# Side-chain swaps in a nanobody designed against holo-[acyl-carrier-protein] synthase

The target is a bacterial holo-[acyl-carrier-protein] synthase.

Target sequence: MIVGIGIDIVNIKRFRKKIDENPSLLKRVLTQKEIEIFKEFHDPVPHYAGRFALKEAIIKAAKERLNIKGFKDIEILKESDGSPILVKPTNCKLHISLSHEDDFVVAVAVLEE

Starting nanobody, numbered sequentially rather than by an antibody scheme: QVQLAETGGGLVQPGGARTLSCAASESISSLFITGWYRQAPGKPRELVAEILRGGFLTYGDSLKGRFTISRDNAANTVNLQMNNLAPEDTALYYCNALEYTRGISRDYWGQGTQVTVSS

Modelled complex:
């Protein structure tokens, strides 16, 4: 049974400007592992924006159900093909996906019970 | 259900080396993350090393260069080679795996194996 749905959209250019103006913001939103898996990409910022969008979508979908207290309680790594894999929180049915178009990334999260 | 069993602990002299091994009840190639954590008395559990299914490696901050994690698919084990051991490496070492199936991530932990470095 679906008990929560969340969606979020992030403007990548606006996100990049925020990170450029306050580089510590990245470390407050993303885990060290999330930063490291994209660090050697030519341009990692769209991927970081995607992680931010996914975390926002997850928070909206879960509300108080998963005891999420901050962005770093959520960790999203990736398969070798780039597919996002939610590794924290565990023991919950959270389906996640994202898509890019132009300067935007859209993220969706569906929580099942 | 994934069951994890650690072996290889014991007493080691300072500067010594030791290999820990973790046997899994499921194929380690199907597990998204496999790795090692440790917990010294009175301290929180901390990451030692882990491998993602795609081969990406992560090490704890102070452990890079001394510790090496590897998978042995034929033996179905995740191994931790520890070199130049010091008293601060004394801890209970835990094998950890994360399974990801049908939108669910599940953590599994072994019972732990004690490594004690004499002072």
């Amino acid at each position: 049974m679906i008990v929560g749905i969340g969606i979020d959209i992030v403007n990548i250019k606006r996100f990049r400007k925020k990170i450029d103006e306050n580089p510590s913001l990245l470390k407050r939103v993303l885990t060290q592992k999330e930063i490291e898996i994209f660090k050697e990409f030519h341009d990692p910022v769209p991927h970081y924006a995607g992680r931010f969008a996914l975390k926002e979508a997850i928070i909206k979908a879960a509300k108080e159900r998963l005891n999420i207290k901050g962005f770093k309680d959520i960790e999203i790594l990736k398969e070798s093909d780039g597919s996002p894999i939610l590794v924290k929180p565990t023991n919950c049915k959270l389906h996640i996906s994202l898509s890019h178009e132009d300067d935007f990334v859209v993220a969706v999260a569906v929580l099942e019970e | 259900q994934v069951q994890l069993a650690e072996t290889g602990g014991g007493l080691v002299q300072p500067g010594g080396a030791r290999t820990l091994s973790c046997a899994a009840s499921e194929s380690i190639s199907s597990l998204f993350i496999t790795g090692w954590y440790r917990q010294a008395p009175g301290k929180p559990r901390e990451l030692v090393a882990e491998i993602l299914r795609g081969g990406f490696l992560t090490y704890g901050d102070s452990l890079k260069g001394r510790f090496t994690i590897s998978r042995d698919n034929a033996a179905n084990t995740v191994n931790l080679q520890m070199n130049n051991l010091a008293p601060e490496d004394t801890a209970l070492y835990y094998c950890n795996a994360l399974e990801y199936t049908r939108g669910i991530s599940r953590d599994y932990w072994g019972q732990g194996t004690q490594v004690t470095v004499s002072s």

All structures and outcomes here come from computed predictions, and none from measured affinities.

Trial 1. The binder's CDR3 takes two swaps, glycine 103 to arginine and aspartate 107 to glutamate. The predicted binding outlook is likely negative. In the starting design, Gly103 forms a backbone-to-backbone hydrogen bond with target Leu94, and Asp107 only grazes target Thr90. The variant cannot be placed on the target with confidence, so there are no new contacts to explain the loss. The starting design remains the incumbent, the best design so far.

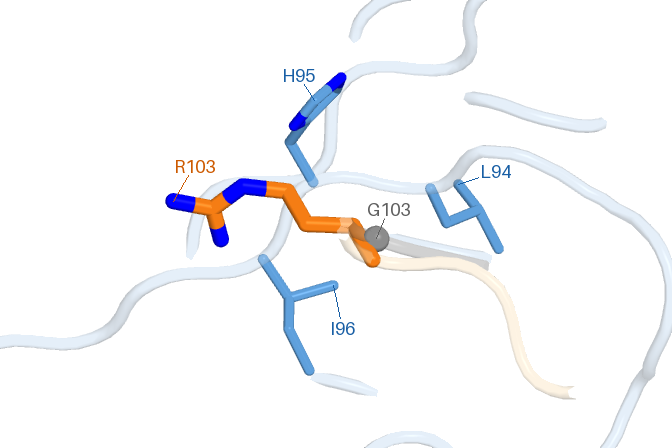
Glycine 103 to arginine near target Leu94, His95 and Ile96, with the old side chain gray, the new one orange and target residues blue. Only one of the repeated predictions is pictured each time, with dashes for its possible hydrogen bonds; the text goes by what most predictions agree on, which may be fewer bonds.

Trial 2. In this binder, swapping arginine 102 to glutamate and isoleucine 104 to valine, both in CDR3, is predicted to boost binding. Arg102 brushes target His95, while Glu102 brushes both His95 and Lys93. The smaller Val104 rests against target Lys93 just as Ile104 does. An acid plausibly suits the neighborhood of a lysine better than an arginine does, though the contact is faint and the swaps are not tested apart. Both enter the incumbent.

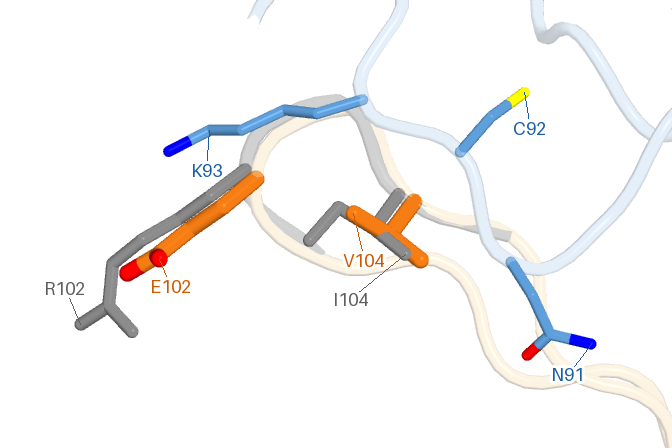
Isoleucine 104 to valine and arginine 102 to glutamate, with target Asn91, Cys92 and Lys93.

Trial 3. The swaps are phenylalanine 32 to aspartate in CDR1 and glycine 103 to arginine in CDR3. Versus the incumbent, this variant is predicted to be much the weaker binder. The ring of Phe32 lies across target Leu77, Lys78, Glu79, Ile85 and Val87, and Gly103 bonds to the target backbone at Leu94. No reliable pose emerges after the swaps. Aspartate probably fits badly on a largely nonpolar patch bordered by another acid, although position 103 changes too. The incumbent stays.

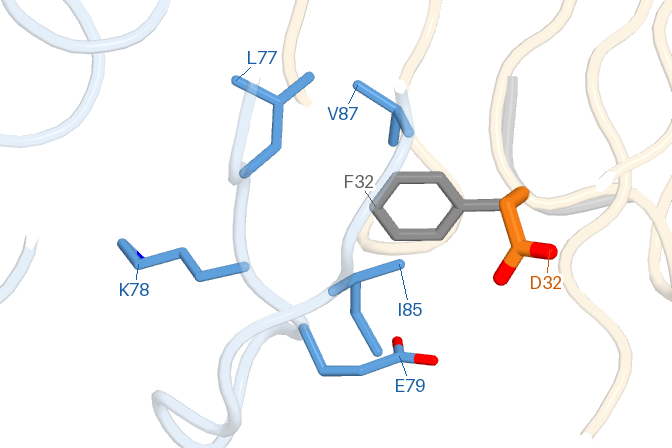
Phenylalanine 32 to aspartate, overlaid on the earlier design's pose, with target Leu77, Lys78, Glu79, Ile85 and Val87.

Trial 4. With phenylalanine 56 to histidine in CDR2 and serine 105 to leucine in CDR3, the variant is expected to bind far worse. Phe56 leans on the target's helical Glu36 and Ile37. Ser105 hydrogen-bonds to the backbone of target Leu86, sits against Val87 and Thr90, and pairs its own backbone with Asn91. The variant's placement is uncertain. Histidine is more polar than phenylalanine, and leucine is bulkier than serine and has no hydroxyl, so either could be responsible. Neither is kept.

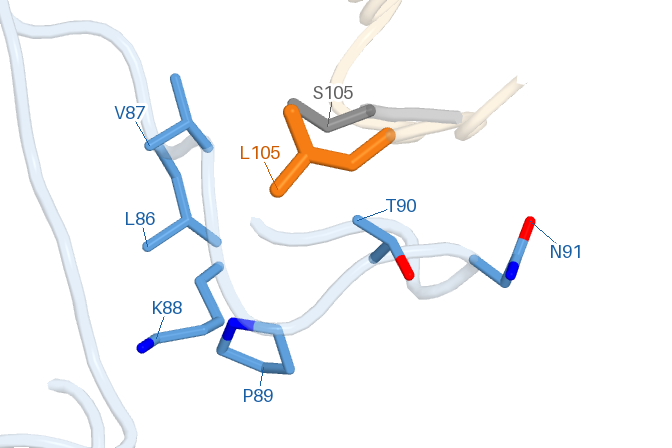
Serine 105 to leucine, overlaid on the earlier design's pose, with target Leu86 through Asn91.

Trial 5. CDR3 takes threonine 101 to glutamate and glycine 103 to arginine. The predicted binding outlook is likely positive. Position 101 has no lasting contact with the target in either form. Position 103 trades its backbone bond to target Leu94 for packing against His95, which a long side chain can reach. The same arginine appears in two earlier losing variants, so its value seems to depend on its companions. Glu101 may help by offsetting its charge, but the contacts do not show this. Both swaps carry forward.

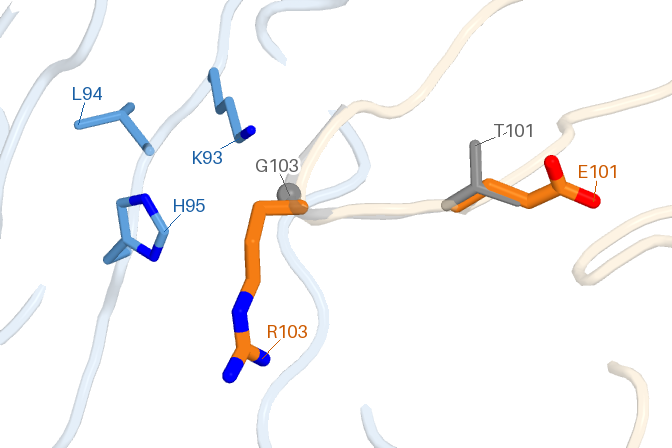
Glycine 103 to arginine and threonine 101 to glutamate, with target Lys93, Leu94 and His95.

Trial 6. In this binder, glycine 54 to histidine in CDR2, with aspartate 107 to threonine in CDR3, is predicted to reduce binding sharply. Gly54 merely skims target Ser80, whereas His54 hydrogen-bonds to the backbone of target Lys78 and presses on Glu79. Position 107 grazes target Thr90 either way. The binder also shifts on the target, which suggests that the histidine makes its contacts at the expense of the wider fit. Added contacts need not mean a better design, and the incumbent stands.

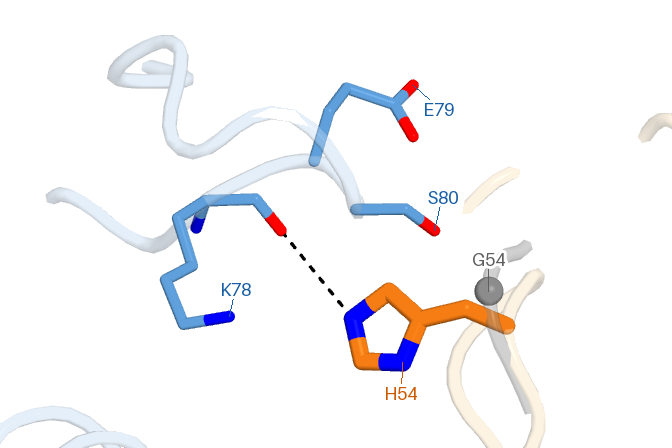
Glycine 54 to histidine, with target Lys78, Glu79 and Ser80.

Trial 7. The swaps are arginine 53 to histidine in CDR2 and arginine 103 to asparagine in CDR3. Versus the incumbent, the variant is computed to be by far the weaker binder. The salt bridge from Arg53 to target Glu79 becomes a hydrogen bond from His53. Asn103 still lies against target His95 and adds a hydrogen bond to it, but binder Val104 loses its packing on target Cys92. Histidine is short and mostly uncharged, so the lost charge pair is a plausible cost, perhaps alongside a looser CDR3. Both arginines stay.

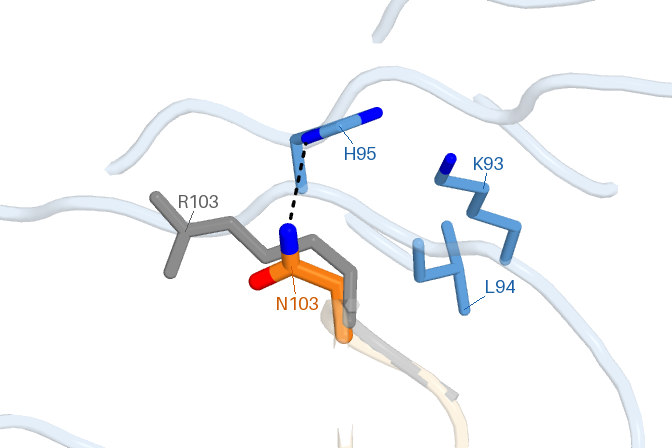
Arginine 103 to asparagine, with target Lys93, Leu94 and His95.

Trial 8. The variant with glutamate 50 to asparagine in CDR2 and tyrosine 100 to leucine in CDR3 is predicted to bind far worse. In the incumbent, Glu50 lies along target Lys33 and forms a salt bridge with it, while Tyr100 covers target Ile85. The variant finds no dependable pose. It gives up a charge pair and an aromatic ring at once, and this trial cannot say which matters more. Both swaps are dropped.

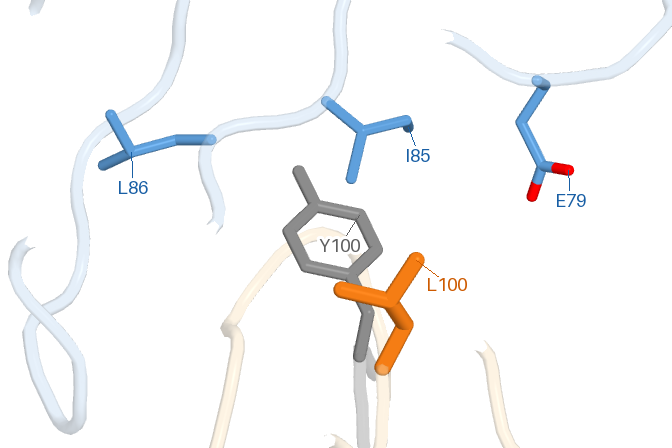
Tyrosine 100 to leucine, with target Glu79, Ile85 and Leu86.

Trial 9. Leucine 57 to isoleucine in CDR2 comes with arginine 106 to tyrosine and aspartate 107 to glutamate in CDR3. The predicted binding outlook is likely positive. Before and after, position 57 makes no steady contact, 106 skims target Asn91, and 107 skims target Thr90. The contacts therefore do not explain the gain. All three swaps join the incumbent, which now holds both swaps from trial 1 in a different background.

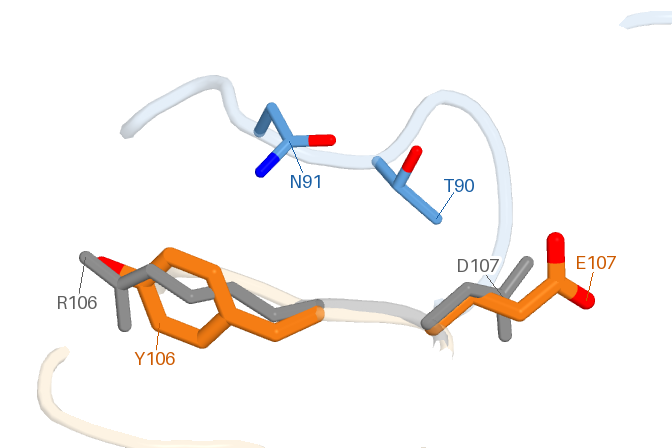
Arginine 106 to tyrosine and aspartate 107 to glutamate, with target Thr90 and Asn91.

Trial 10. In this binder, tyrosine 59 to arginine in CDR2, with arginine 103 to threonine in CDR3, is predicted to reduce binding. Tyr59 lightly touches target Gln32, and Arg59 lets go of it. Thr103 still meets target His95, but binder Ser105 no longer rests on target Thr90. As in trial 7, shortening residue 103 coincides with lost packing nearby in CDR3. The arginine may help seat that loop, though both trials include another swap. The incumbent is unchanged.

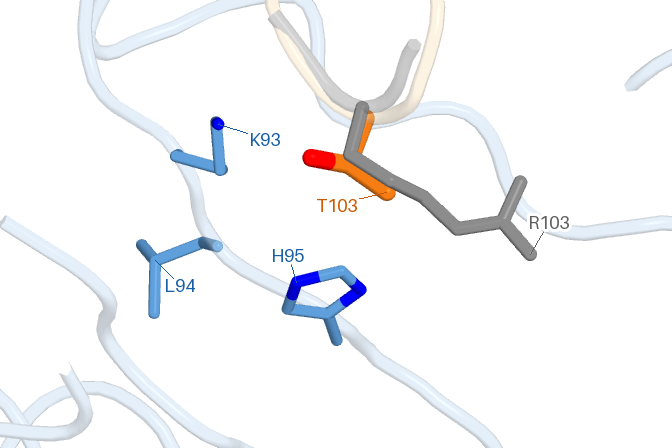
Arginine 103 to threonine, with target Lys93, Leu94 and His95.

Trial 11. The swaps are isoleucine 33 to glutamate in CDR1 and glutamate 50 to asparagine in CDR2. Versus the incumbent, this variant is predicted to be the stronger binder. Binder Ile33 only brushes target Leu77 and Val87. Its replacement, Glu33, forms a salt bridge with target Lys33, although it sits near the like charge of target Glu75. Asn50 gives up the old salt bridge but stays against the lysine, so the acid has effectively moved.

Elsewhere, binder Leu47 gains packing on target Lys33, binder Thr58 meets target Glu36, and binder Asp61 hydrogen-bonds to target Gln32, while binder Ser105 loses target Thr90. In trial 8, Asn50 comes without a replacement acid and with the loss of Tyr100, and either difference could explain the contrast. Both swaps are kept.

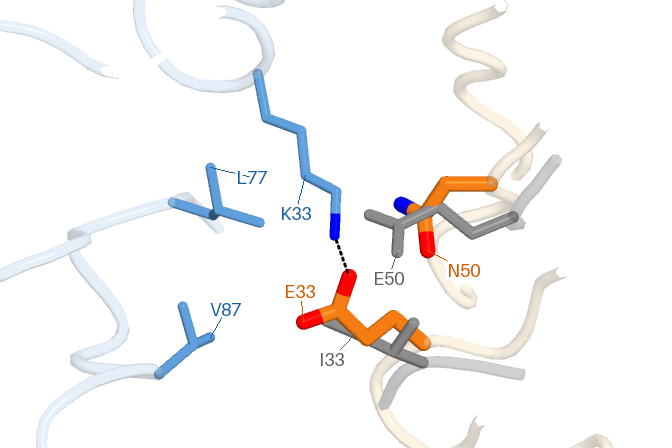
Isoleucine 33 to glutamate and glutamate 50 to asparagine, with target Lys33, Leu77 and Val87.

Trial 12. With leucine 98 to phenylalanine and glutamate 99 to arginine, both in CDR3, the variant is expected to bind better. Leu98 packs only against target Val87, whereas the broader ring of Phe98 also reaches Lys88 and Thr90. Binder Ser105 regains its contact with target Thr90. Position 99 has no persistent contact in either form, so the added ring surface is the more evident explanation, though Arg99 could act indirectly. This variant becomes the incumbent.

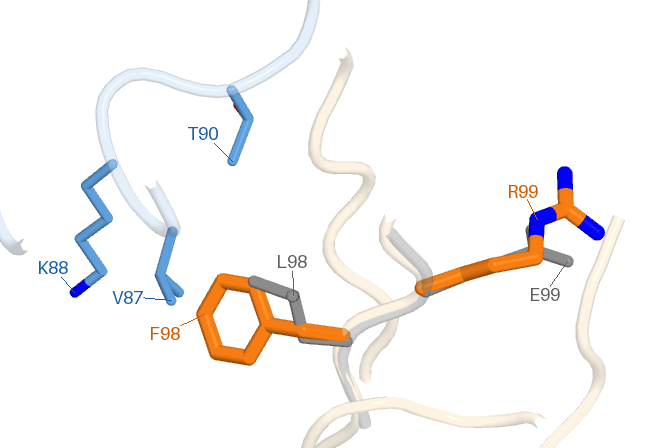
Leucine 98 to phenylalanine and glutamate 99 to arginine, with target Val87, Lys88 and Thr90.

Trial 13. Glutamate 33 to isoleucine in CDR1 and phenylalanine 98 to leucine in CDR3 restore two starting residues. The predicted binding outlook is likely negative. Ile33 rests on target Val87 but cannot form a salt bridge with target Lys33, and Leu98 keeps Val87 while losing Lys88 and Thr90. Binder Leu52 gains packing on target Leu77, and binder Ser105 a bond to the backbone of target Leu86. However, binder Thr58 leaves target Glu36, and the hydrogen bonds from binder Asp61 to target Gln32 and binder Arg103 to target His95 disappear. The gains apparently do not repay these losses, so Glu33 and Phe98 remain.

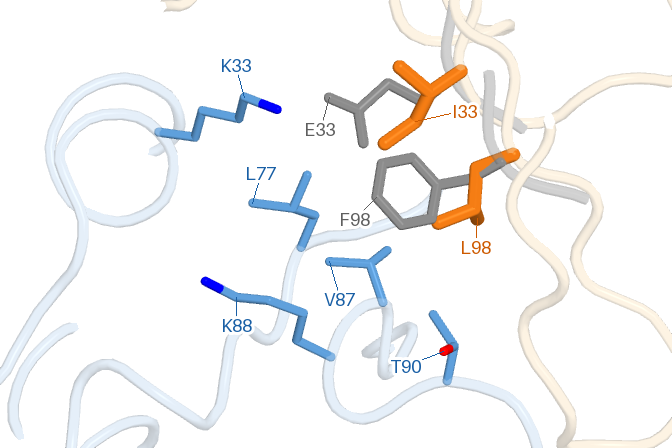
Phenylalanine 98 to leucine and glutamate 33 to isoleucine, with target Lys33, Leu77, Val87, Lys88 and Thr90.

Trial 14. In this binder, tyrosine 59 to asparagine in CDR2, with serine 105 to asparagine in CDR3, is predicted to reduce binding greatly. Position 59 keeps a backbone hydrogen bond to target Gln32. Ser105 by now bonds to the backbone of target Val87. Asn105 extends that bonding to Leu86 and Pro89 and still packs against Val87 and Thr90, but loses the backbone pairing with Asn91. Binder Phe98 also comes away from target Lys88 and Thr90, and binder Arg103 from target Lys93. Taken with trial 4, this suggests that a larger residue at 105 unseats the loop, even when it is polar. The incumbent holds.

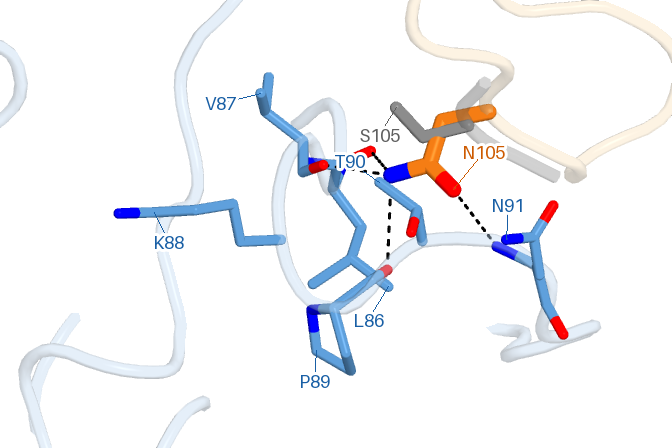
Serine 105 to asparagine, with target Leu86 through Asn91.

Trial 15. The swaps are glutamate 33 to glycine in CDR1 and phenylalanine 98 to arginine in CDR3. Versus the incumbent, the variant is predicted to be the weaker binder. Gly33 escapes the nearby charge of target Glu75 but forfeits the salt bridge to target Lys33 and makes no steady contact. Arg98 lies against target Val87 and bonds to its backbone, yet misses Lys88 and Thr90. Binder Arg103 loses its hydrogen bond to target His95, and binder Ser105 its packing on target Thr90. The acid and the ring again seem the better pair, and they stay.

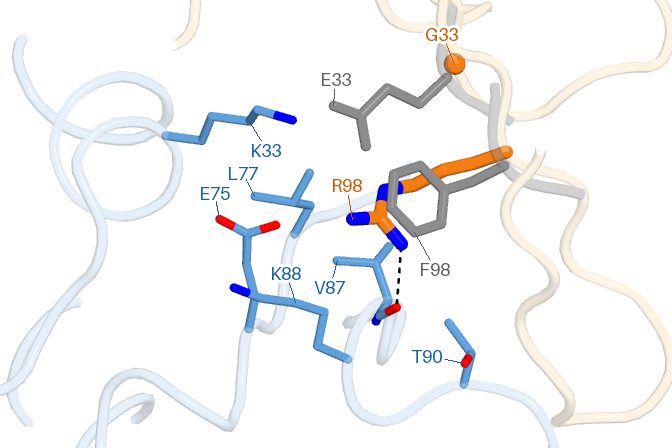
Phenylalanine 98 to arginine and glutamate 33 to glycine, with target Lys33, Glu75, Leu77, Val87, Lys88 and Thr90.

Trial 16. The variant with glutamate 33 to arginine in CDR1, plus tyrosine 100 to methionine and glutamate 107 to serine in CDR3, is expected to bind far worse. In the incumbent, Glu33 pairs with target Lys33, Tyr100 covers target Ile85, and Glu107 just reaches target Lys88 and Thr90. No trustworthy pose is found for the variant. Arginine would bring a positive charge toward the lysine, and flexible methionine lacks tyrosine's flat face, so several causes are possible. None of the swaps is kept.

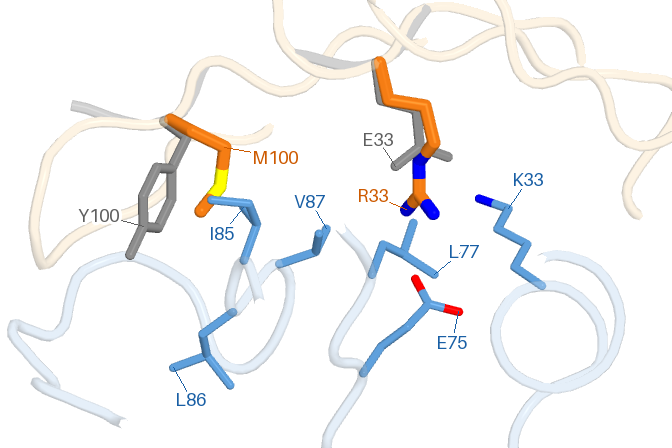
Glutamate 33 to arginine and tyrosine 100 to methionine, overlaid on the earlier design's pose, with target Lys33, Glu75, Leu77 and Ile85 through Val87.

Trial 17. Arginine 53 to asparagine in CDR2 comes with tyrosine 100 to isoleucine and glutamate 107 to serine in CDR3. The predicted binding outlook is strongly negative. The swaps remove the charge that pairs with target Glu79, the ring on target Ile85, and an acid that skirts target Lys88 and Thr90. Again the variant cannot be placed with confidence. Leucine, methionine and isoleucine at 100 all accompany large losses, which hints that hydrophobicity alone is not enough there. The incumbent stays.

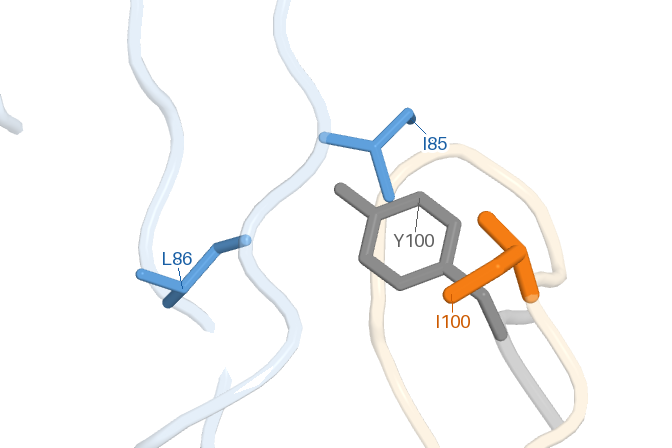
Tyrosine 100 to isoleucine, with target Ile85 and Leu86.

The best design overall is the variant from trial 12, which accumulates the swaps of trials 2, 5, 9, 11 and 12. It is predicted to bind far better than the starting nanobody, and its interface is modelled with confidence.

Final sequence: QVQLAETGGGLVQPGGARTLSCAASESISSLFETGWYRQAPGKPRELVANILRGGFITYGDSLKGRFTISRDNAANTVNLQMNNLAPEDTALYYCNAFRYEERVSYEYWGQGTQVTVSS

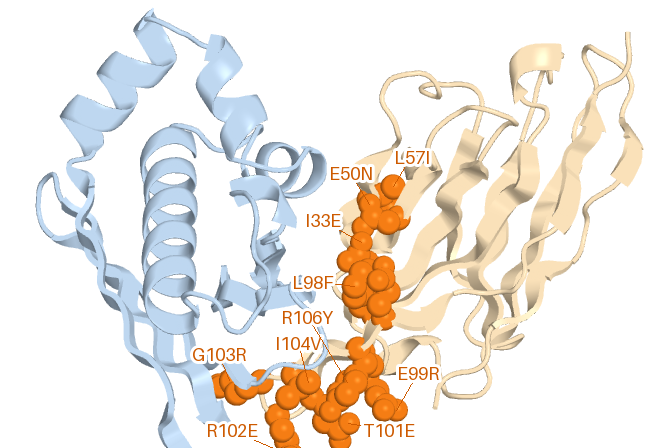
The whole final complex, with the target pale blue, the binder pale orange and side chains that differ from the start as orange spheres.

What the predictions favor must be inferred from grouped swaps, since none is tested alone. On the target's strands, they favor aromatic cover: binder Phe32 over the patch around Leu77, Ile85 and Val87, Tyr100 on Ile85, and Phe98 reaching from Val87 to Thr90. Binder Phe56 similarly covers the helix at target Glu36 and Ile37.

They also favor opposite charges for target Lys33 and Glu79. The lysine pairs with binder Glu33, supported by packing from Leu47 and Asn50 and a hydrogen bond from framework Tyr37, while the glutamate pairs with binder Arg53. Along the target stretch from Val87 to His95, the preference is for a small hydrogen-bonding serine at binder position 105, a compact valine at 104 and, in this background, a long arginine at 103.

The predictions argue against replacing those aromatic rings, leaving either target charge without a partner, and adding bulk at binder positions 54 or 105. An extra hydrogen bond appears to be a poor trade when it moves the binder or loosens the packing around it.